The site on smoothelin-like protein 2 poses a problem of mixed chemistry. Nonpolar side chains from its helices and loops lie among charged and polar ones, so a binder must cover the greasy patches while offering partners to the polar groups it takes away from water.

The target sequence is: MAAKARSPADIKDMLLRWSRAKTRGYENVQIENFSGSWADGMAFCALIHHFFPDSFDFSKLNPQNRKENLTIAFNTIQDKIDVPPMIEVNDMLAMKDKPDWKCIFTYLQAVYRKLHDKD

The starting binder, a nanobody, is: QVQLVESGGGLVQAGGSLRLSCAASRRTDDDYGMAWFRQAPGKEREFVAKIEWYVGYPTYGDSVKGRFTISRDKGKNTVYLQMDSLKPEDTAVYYCAAQTFFILSDSPEYYDYWGQGTQVTVSS

Predicted complex (target, then binder):
Amino acid sequence: MAAKARSPADIKDMLLRWSRAKTRGYENVQIENFSGSWADGMAFCALIHHFFPDSFDFSKLNPQNRKENLTIAFNTIQDKIDVPPMIEVNDMLAMKDKPDWKCIFTYLQAVYRKLHDKD
Amino acid sequence: QVQLVESGGGLVQAGGSLRLSCAASRRTDDDYGMAWFRQAPGKEREFVAKIEWYVGYPTYGDSVKGRFTISRDKGKNTVYLQMDSLKPEDTAVYYCAAQTFFILSDSPEYYDYWGQGTQVTVSS
């Protein structure tokens, strides 16, 4: 582990920077928080696609197709790295642009744990 | 300040089961994790399992994955470790630990509070 994480703020900042770095160059992805930035599923798709680019075709995704995007992302993450979704797709959709940040934060820590040393 | 009290340890035959409990003496304000570690004589303390408190997301050490299950009861401020298919290699003192904020790490240095431990002995 390259650096010792110490506070909730430090961990949040590290995960946001990591997520941005891994999704650099992906269309329709802007990661600024653990809530609205993830609501349409594009950020989740970009993140997992960075590590598994043959798992689906990112260029065919549409930000308006939130249900489809979230389903692809959660299924791919579970299939490739065995991290289950920590919020249901329908609950993400029901929360619109303010999904539960605690669920997303925990999920991204689990994803990070599986992927941080792969690149 | 949190005091952690483990219970449920004991002597059991190989292949058997035990359920450990860890009660926290007071509620912390929500954003924490709880874990079990174990230590056999002459060995380093080994991560066993942890659970994130808000979501309930569990993680397991490789040596116990598939045999042990961690869970929590928010109403009782208690975590449980269900240990199935026990082996003599599981013999150790089991320690409950808590973080004041959740970090998904197996390292003991990230845990602020520790119980006194409960002995688990698995005979062959």

Residues are numbered sequentially along each chain, not by an antibody scheme. Every structure and effect described here comes from computed predictions, not from measurement. Each step mutates the template, the best binder so far, and is compared with it.

## Step 1: Y57R and F102Y

Together, Y57R and F102Y are predicted to weaken binding greatly. In the template, Y57 in CDR2 covers the target's P84, M86 and A110, and F102 in CDR3 rests on the target's Q109. The variant has no reliable pose, so its contacts are unknown. Arginine plausibly suits that nonpolar patch poorly, but either mutation could be responsible.

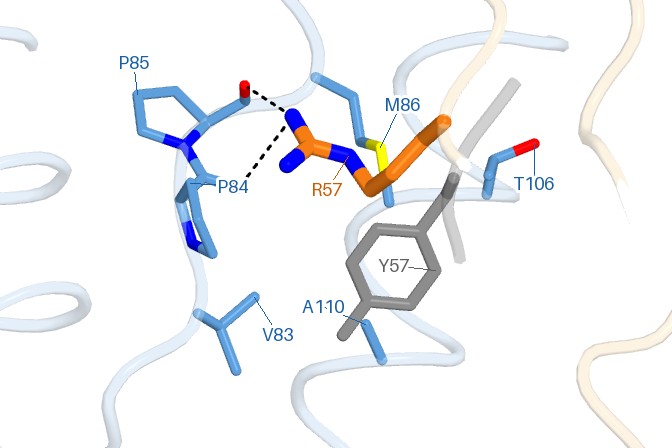
Y57R near the target's P84, M86 and A110, with the old side chain in gray, the new one in orange and target residues in blue. Dashes in these pictures mark polar contacts in a single prediction; the discussion ignores those that don't recur across predictions.

## Step 2: L104F and D106R

A large loss of binding is predicted for L104F with D106R. In CDR3, L104 lies against the target's Q109, A110 and R113 and hydrogen-bonds to Q109 through its backbone, while D106 forms a salt bridge with R113. The variant cannot be placed with confidence. The ring may crowd leucine's space, and the new arginine may repel R113.

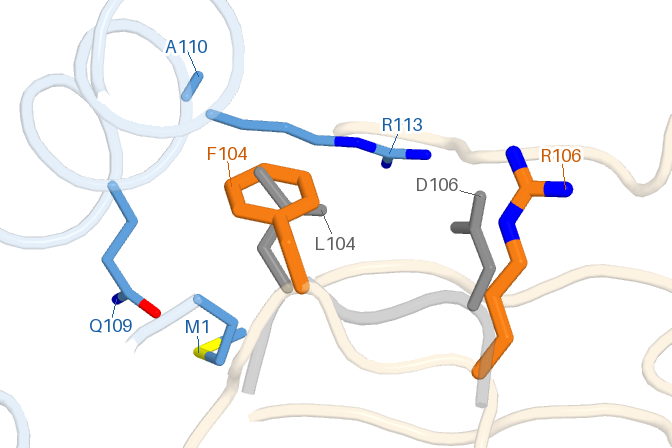
L104F and D106R beside the target's Q109, A110 and R113.

## Step 3: I103F and D106L

I103F with D106L is predicted to leave binding essentially unchanged. The binder's F103 contacts the target's I11, as isoleucine did. L106 only grazes the target's R113, so the salt bridge disappears, as does the hydrogen bond from the binder's Y110 to the target's A5 backbone. Either these bonds contribute little or the new ring compensates. The template is retained.

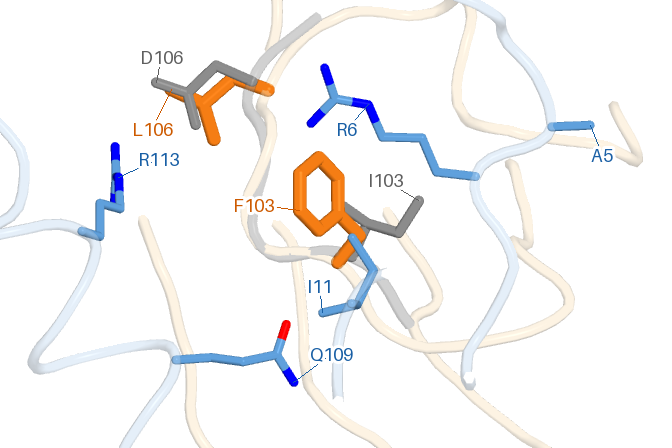
I103F and D106L with the target's A5, I11 and R113.

## Step 4: Y54G and I103V

Y54G and I103V are predicted to weaken binding sharply. Y54 in CDR2 hydrogen-bonds to the target's D100 and leans on its K102 and C103. Glycine has no side chain to do either job, and valine has less reach toward the target's I11. No dependable pose emerges, but lost contact surface is a reasonable explanation.

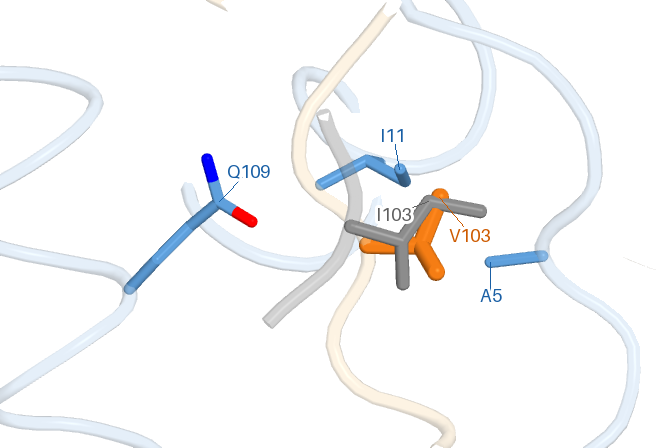
I103V near the target's A5, I11 and Q109.

## Step 5: V55F and Y57F

Binding is predicted to fall steeply with V55F and Y57F. In the template, V55 in CDR2 sits against the target's M86 and C103, and Y57 shares M86 with it. The new arrangement is uncertain. Both replacements are hydrophobic, which suggests that this patch needs a particular shape as well as nonpolar character.

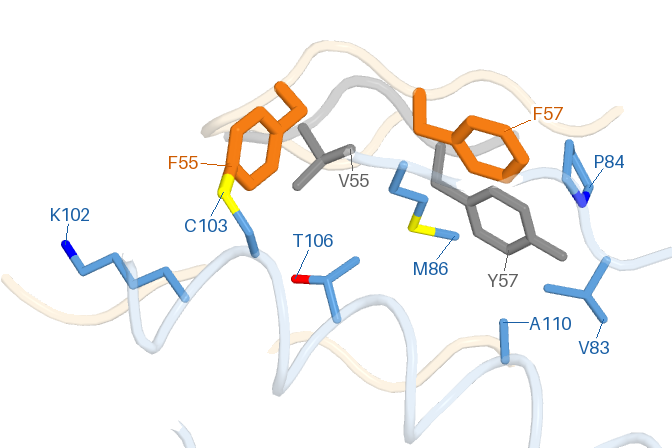
V55F and Y57F among the target's P84, M86, C103 and A110.

## Step 6: Y57F and I103L

Combining Y57F with I103L is predicted to weaken binding severely, and gives no trustworthy pose. Both changes are modest: one removes a hydroxyl, and the other moves a branch in the side chain facing the target's I11. The template shows no hydrogen bond from Y57 to the target, so its contacts do not explain so large an effect.

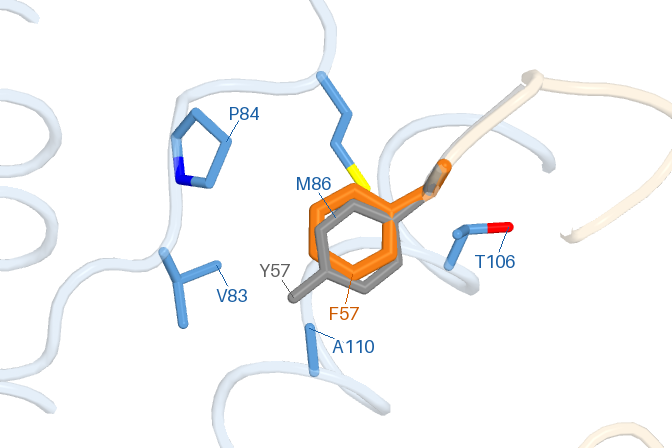
Y57F, with the variant laid onto the template's pose, near the target's P84, M86 and A110.

## Step 7: V55L and F102M

V55L with F102M is predicted to make binding much weaker. Leucine lengthens the side chain that meets the target's M86 and C103, and methionine replaces the ring on its Q109 with a flexible, still nonpolar chain. Either could disturb the fit, and without a credible pose the two cannot be separated.

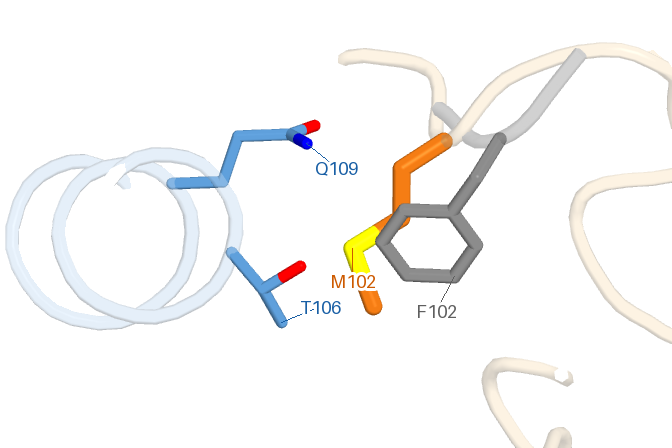
F102M, with the variant laid onto the template's pose, beside the target's T106 and Q109.

## Step 8: Y54Q and Y57S

The pair Y54Q and Y57S is predicted to weaken binding. It removes two CDR2 rings, one on the target's K102 and C103 and one on its P84, M86 and A110. The pose is unresolved. Glutamine could in principle still hydrogen-bond to the target's D100, but neither replacement offers tyrosine's broad face.

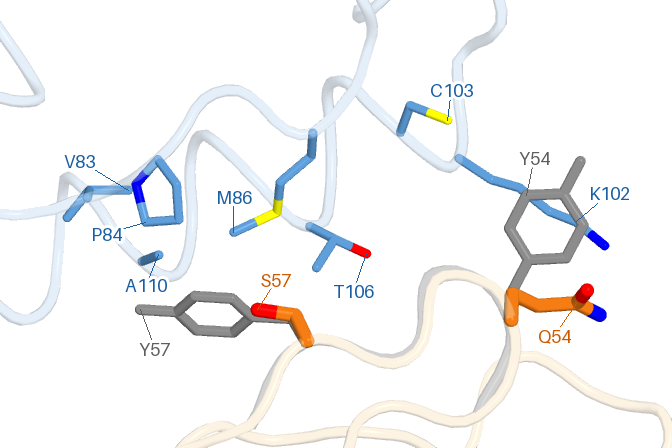
Y57S and Y54Q, with the variant laid onto the template's pose, near the target's P84, M86, K102 and C103.

## Step 9: Y57R and I103P

Y57R and I103P bring a large predicted drop in binding, with no convincing pose. Arginine again replaces the ring on the target's P84 and M86. Proline removes a backbone NH and restricts the conformation of CDR3, which may pull the loop off the target's I11.

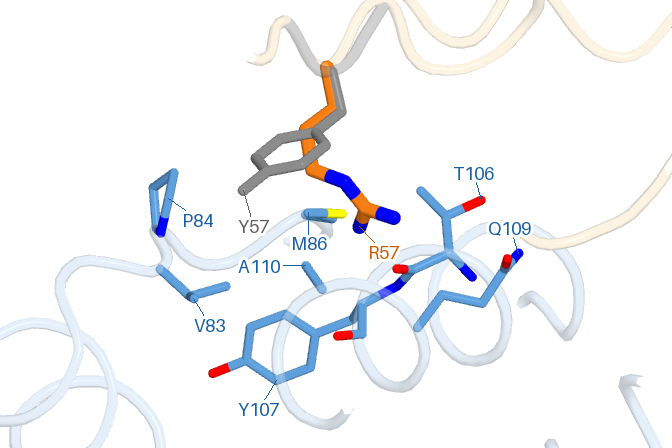
Y57R, with the variant laid onto the template's pose, near the target's P84, M86 and A110.

## Step 10: V55I and Y57R

With V55I and Y57R, binding is predicted to weaken greatly, and the variant's placement is unreliable. Isoleucine adds just one carbon next to the target's M86 and C103. Y57R has now accompanied three different mutations with the same result, making it the likelier cause, although it is never tested alone.

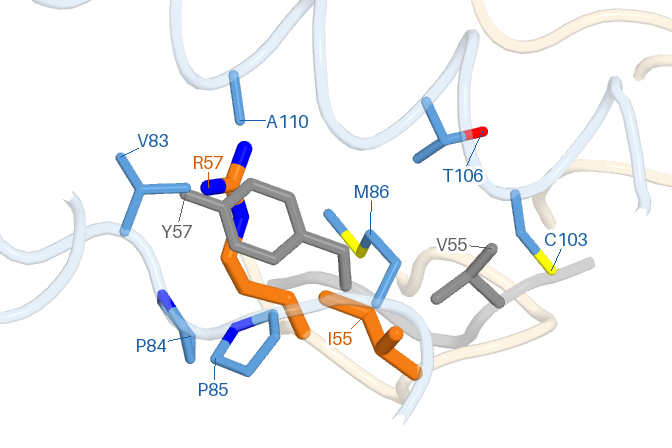
Y57R and V55I around the target's P84, M86, C103 and A110.

## Step 11: D106N and Y110M

D106N with Y110M is predicted to weaken binding substantially. Asparagine lacks the charge that pairs with the target's R113, and methionine lacks the hydroxyl that can bond to its A5 backbone. No firm pose is found. Both bonds were lost harmlessly in step 3, so another effect, perhaps loss of the Y110 ring, may be involved.

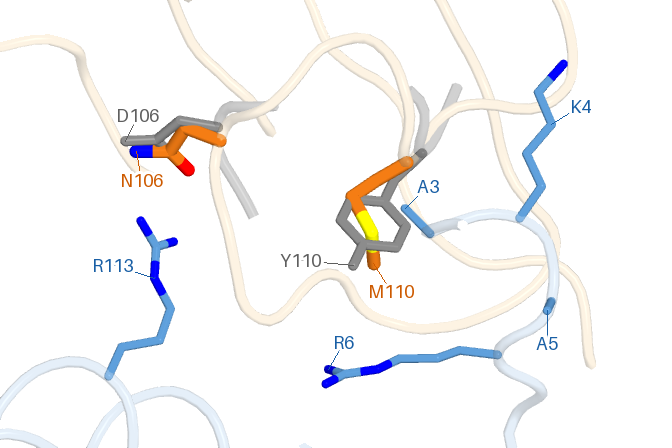
Y110M and D106N with the target's K4, A5 and R113.

## Step 12: V55A and L104I

Much weaker binding is predicted for V55A with L104I, whose pose remains uncertain. Alanine may leave a gap at the target's M86 and C103. Isoleucine matches leucine in size but branches closer to the backbone, which could disturb both the packing and the main-chain hydrogen bond at the target's Q109.

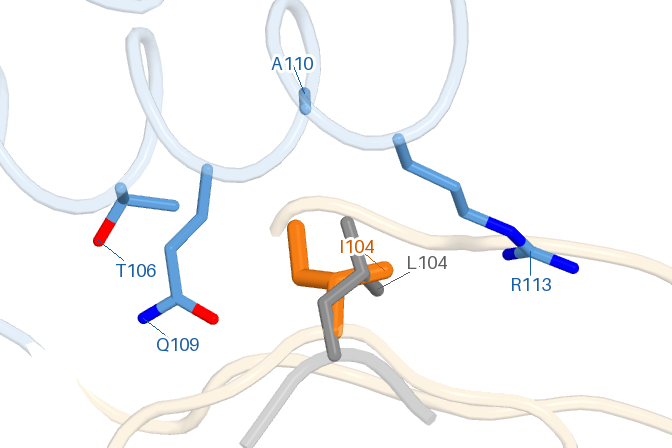
L104I beside the target's Q109, A110 and R113.

## Step 13: V55F and F101T

V55F and F101T are predicted to weaken binding drastically. F101 in CDR3 rests on the target's P8, and threonine offers far less surface to a proline ring. Phenylalanine at position 55 may meanwhile crowd the target's M86 and C103. With no reliable pose, both remain conjectures.

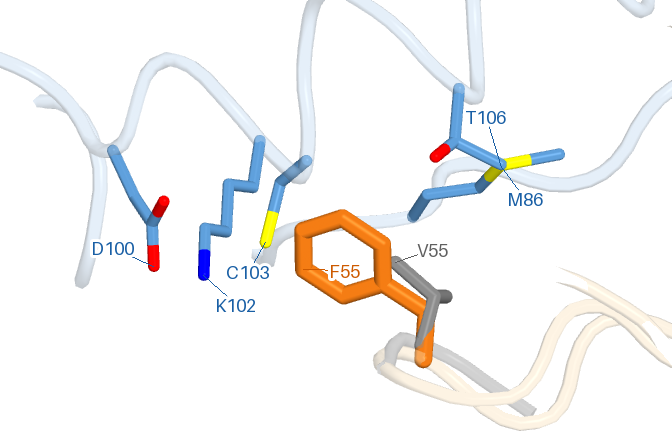
V55F, with the variant laid onto the template's pose, near the target's M86, C103 and T106.

## Step 14: Y54D and L104I

Y54D with L104I is predicted to cut binding sharply, and the complex is poorly defined. Aspartate puts a negative charge where tyrosine bonded to the target's D100, inviting repulsion despite the nearby K102. L104I also appears in step 12, so it may share the responsibility.

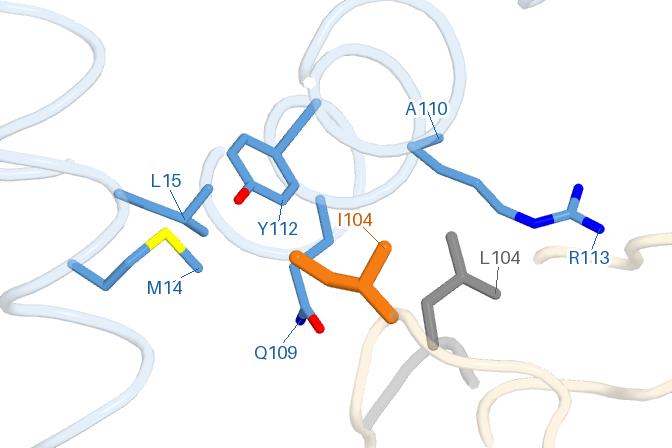
L104I near the target's Q109, A110 and R113.

## Step 15: T59E and I103F

Together, T59E and I103F are predicted to strengthen binding. T59 in CDR2 merely touched the target's R113, whereas E59 forms a salt bridge with it. The binder's F103 keeps the contact with the target's I11, and its Y110 again loses the bond to the A5 backbone. The new charge pair is a plausible source of the gain, though neither mutation is isolated. This variant becomes the template.

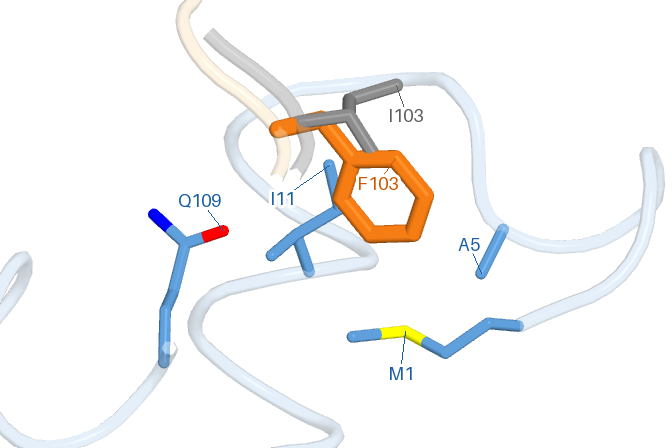
I103F near the target's A5, I11 and Q109.

## Step 16: V55Y and F101R

V55Y with F101R is predicted to weaken binding greatly. In this template, V55 contacts the target's M86, C103 and T106, while F101 meets its P8, I11, K12 and F105. The variant has no dependable pose. Tyrosine may be too large for the first site, and arginine brings positive charge to a largely nonpolar patch beside a lysine.

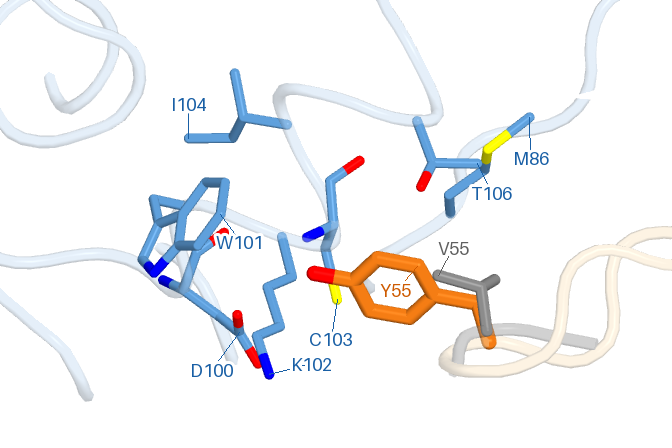
V55Y, with the variant laid onto the template's pose, near the target's M86, C103 and T106.

## Step 17: Y57L and F103Q

Binding is predicted to weaken with Y57L and F103Q, and the pose shifts. The binder's L57 keeps the target's P84 and M86 but loses A110. Q103 leaves the target's I11, instead touching K4 and hydrogen-bonding to the A5 backbone and, through its own backbone, to R113. The binder's F101 moves from the target's I11 and K12 toward R6 and S7. At the target's K102, the binder's D29 gains a backbone hydrogen bond as D30 loses contact. The added polar bonds apparently do not repay the lost nonpolar packing.

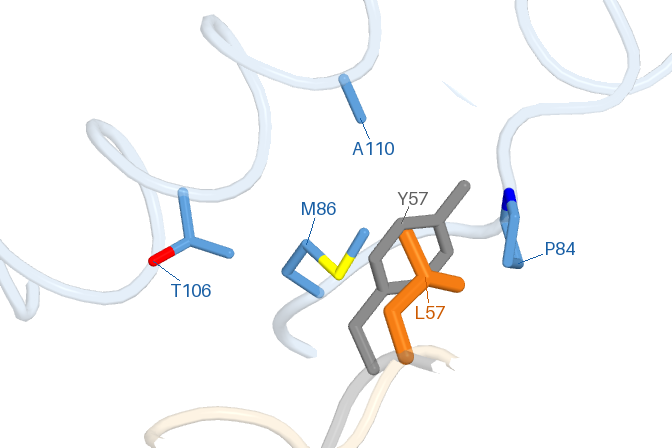
Y57L with the target's P84, M86 and A110.

## Step 18: F101Y and F102N

F101Y with F102N is predicted to strengthen binding. The binder's Y101 keeps the target's P8 and I11, trades K12 and F105 for R6 and S7, and hydrogen-bonds to the backbone of A5 and R6. N102 retains the backbone bond to the target's Q109, adds hydrogen bonds to T106 and Q109, and touches F105. The binder's D30 loses contact with the target's K102. Both new side chains appear to satisfy polar groups while nonpolar cover is largely preserved, so the credit belongs to the pair. Both are kept.

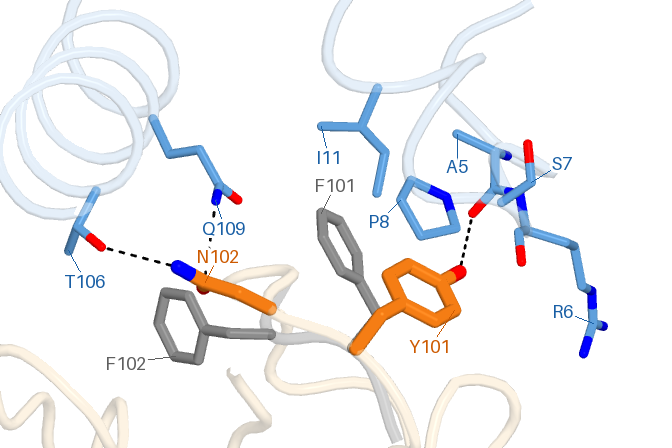
F101Y and F102N with the target's A5, R6, P8, I11, T106 and Q109.

## The final design

The best design carries T59E, F101Y, F102N and I103F. It is predicted to bind far more strongly than the starting nanobody, with moderate confidence in the modelled interface.

Its sequence is: QVQLVESGGGLVQAGGSLRLSCAASRRTDDDYGMAWFRQAPGKEREFVAKIEWYVGYPEYGDSVKGRFTISRDKGKNTVYLQMDSLKPEDTAVYYCAAQTYNFLSDSPEYYDYWGQGTQVTVSS

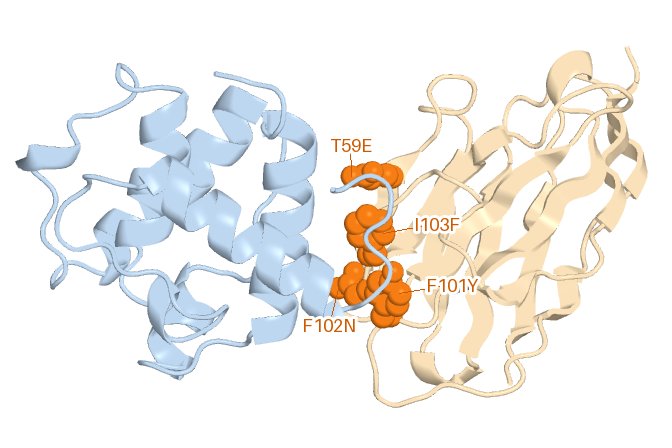
The whole final complex, with the target in pale blue, the binder in pale orange and the side chains that differ from the start as orange spheres.

The predictions favor keeping a closely fitted core. In CDR2, this means tyrosine at 54 for the target's D100, K102 and C103, compact valine at 55 for M86 and C103, and tyrosine at 57 for P84, M86 and A110. In CDR3, it means leucine at 104 against the target's Q109, A110 and R113. Every variant altering these positions is predicted to bind less well, although each carries two mutations.

Around this core, the predictions favor polar groups with definite partners: glutamate at 59 for the target's R113, tyrosine at 101 for the A5 and R6 backbone as well as P8 and I11, and asparagine at 102 for T106 and Q109. Position 103 suits a substantial hydrophobe on the target's I11, with phenylalanine or isoleucine faring best. In the final model, the binder's D31 also pairs with the target's K102, and its Y110 bonds to the target's A3 backbone. The binder's K50 lies near the like-charged R113 of the target, an untested liability.

The predictions argue against arginine on the nonpolar patches or facing the target's R113, against resizing the side chain at 55, and against giving up nonpolar packing to gain hydrogen bonds.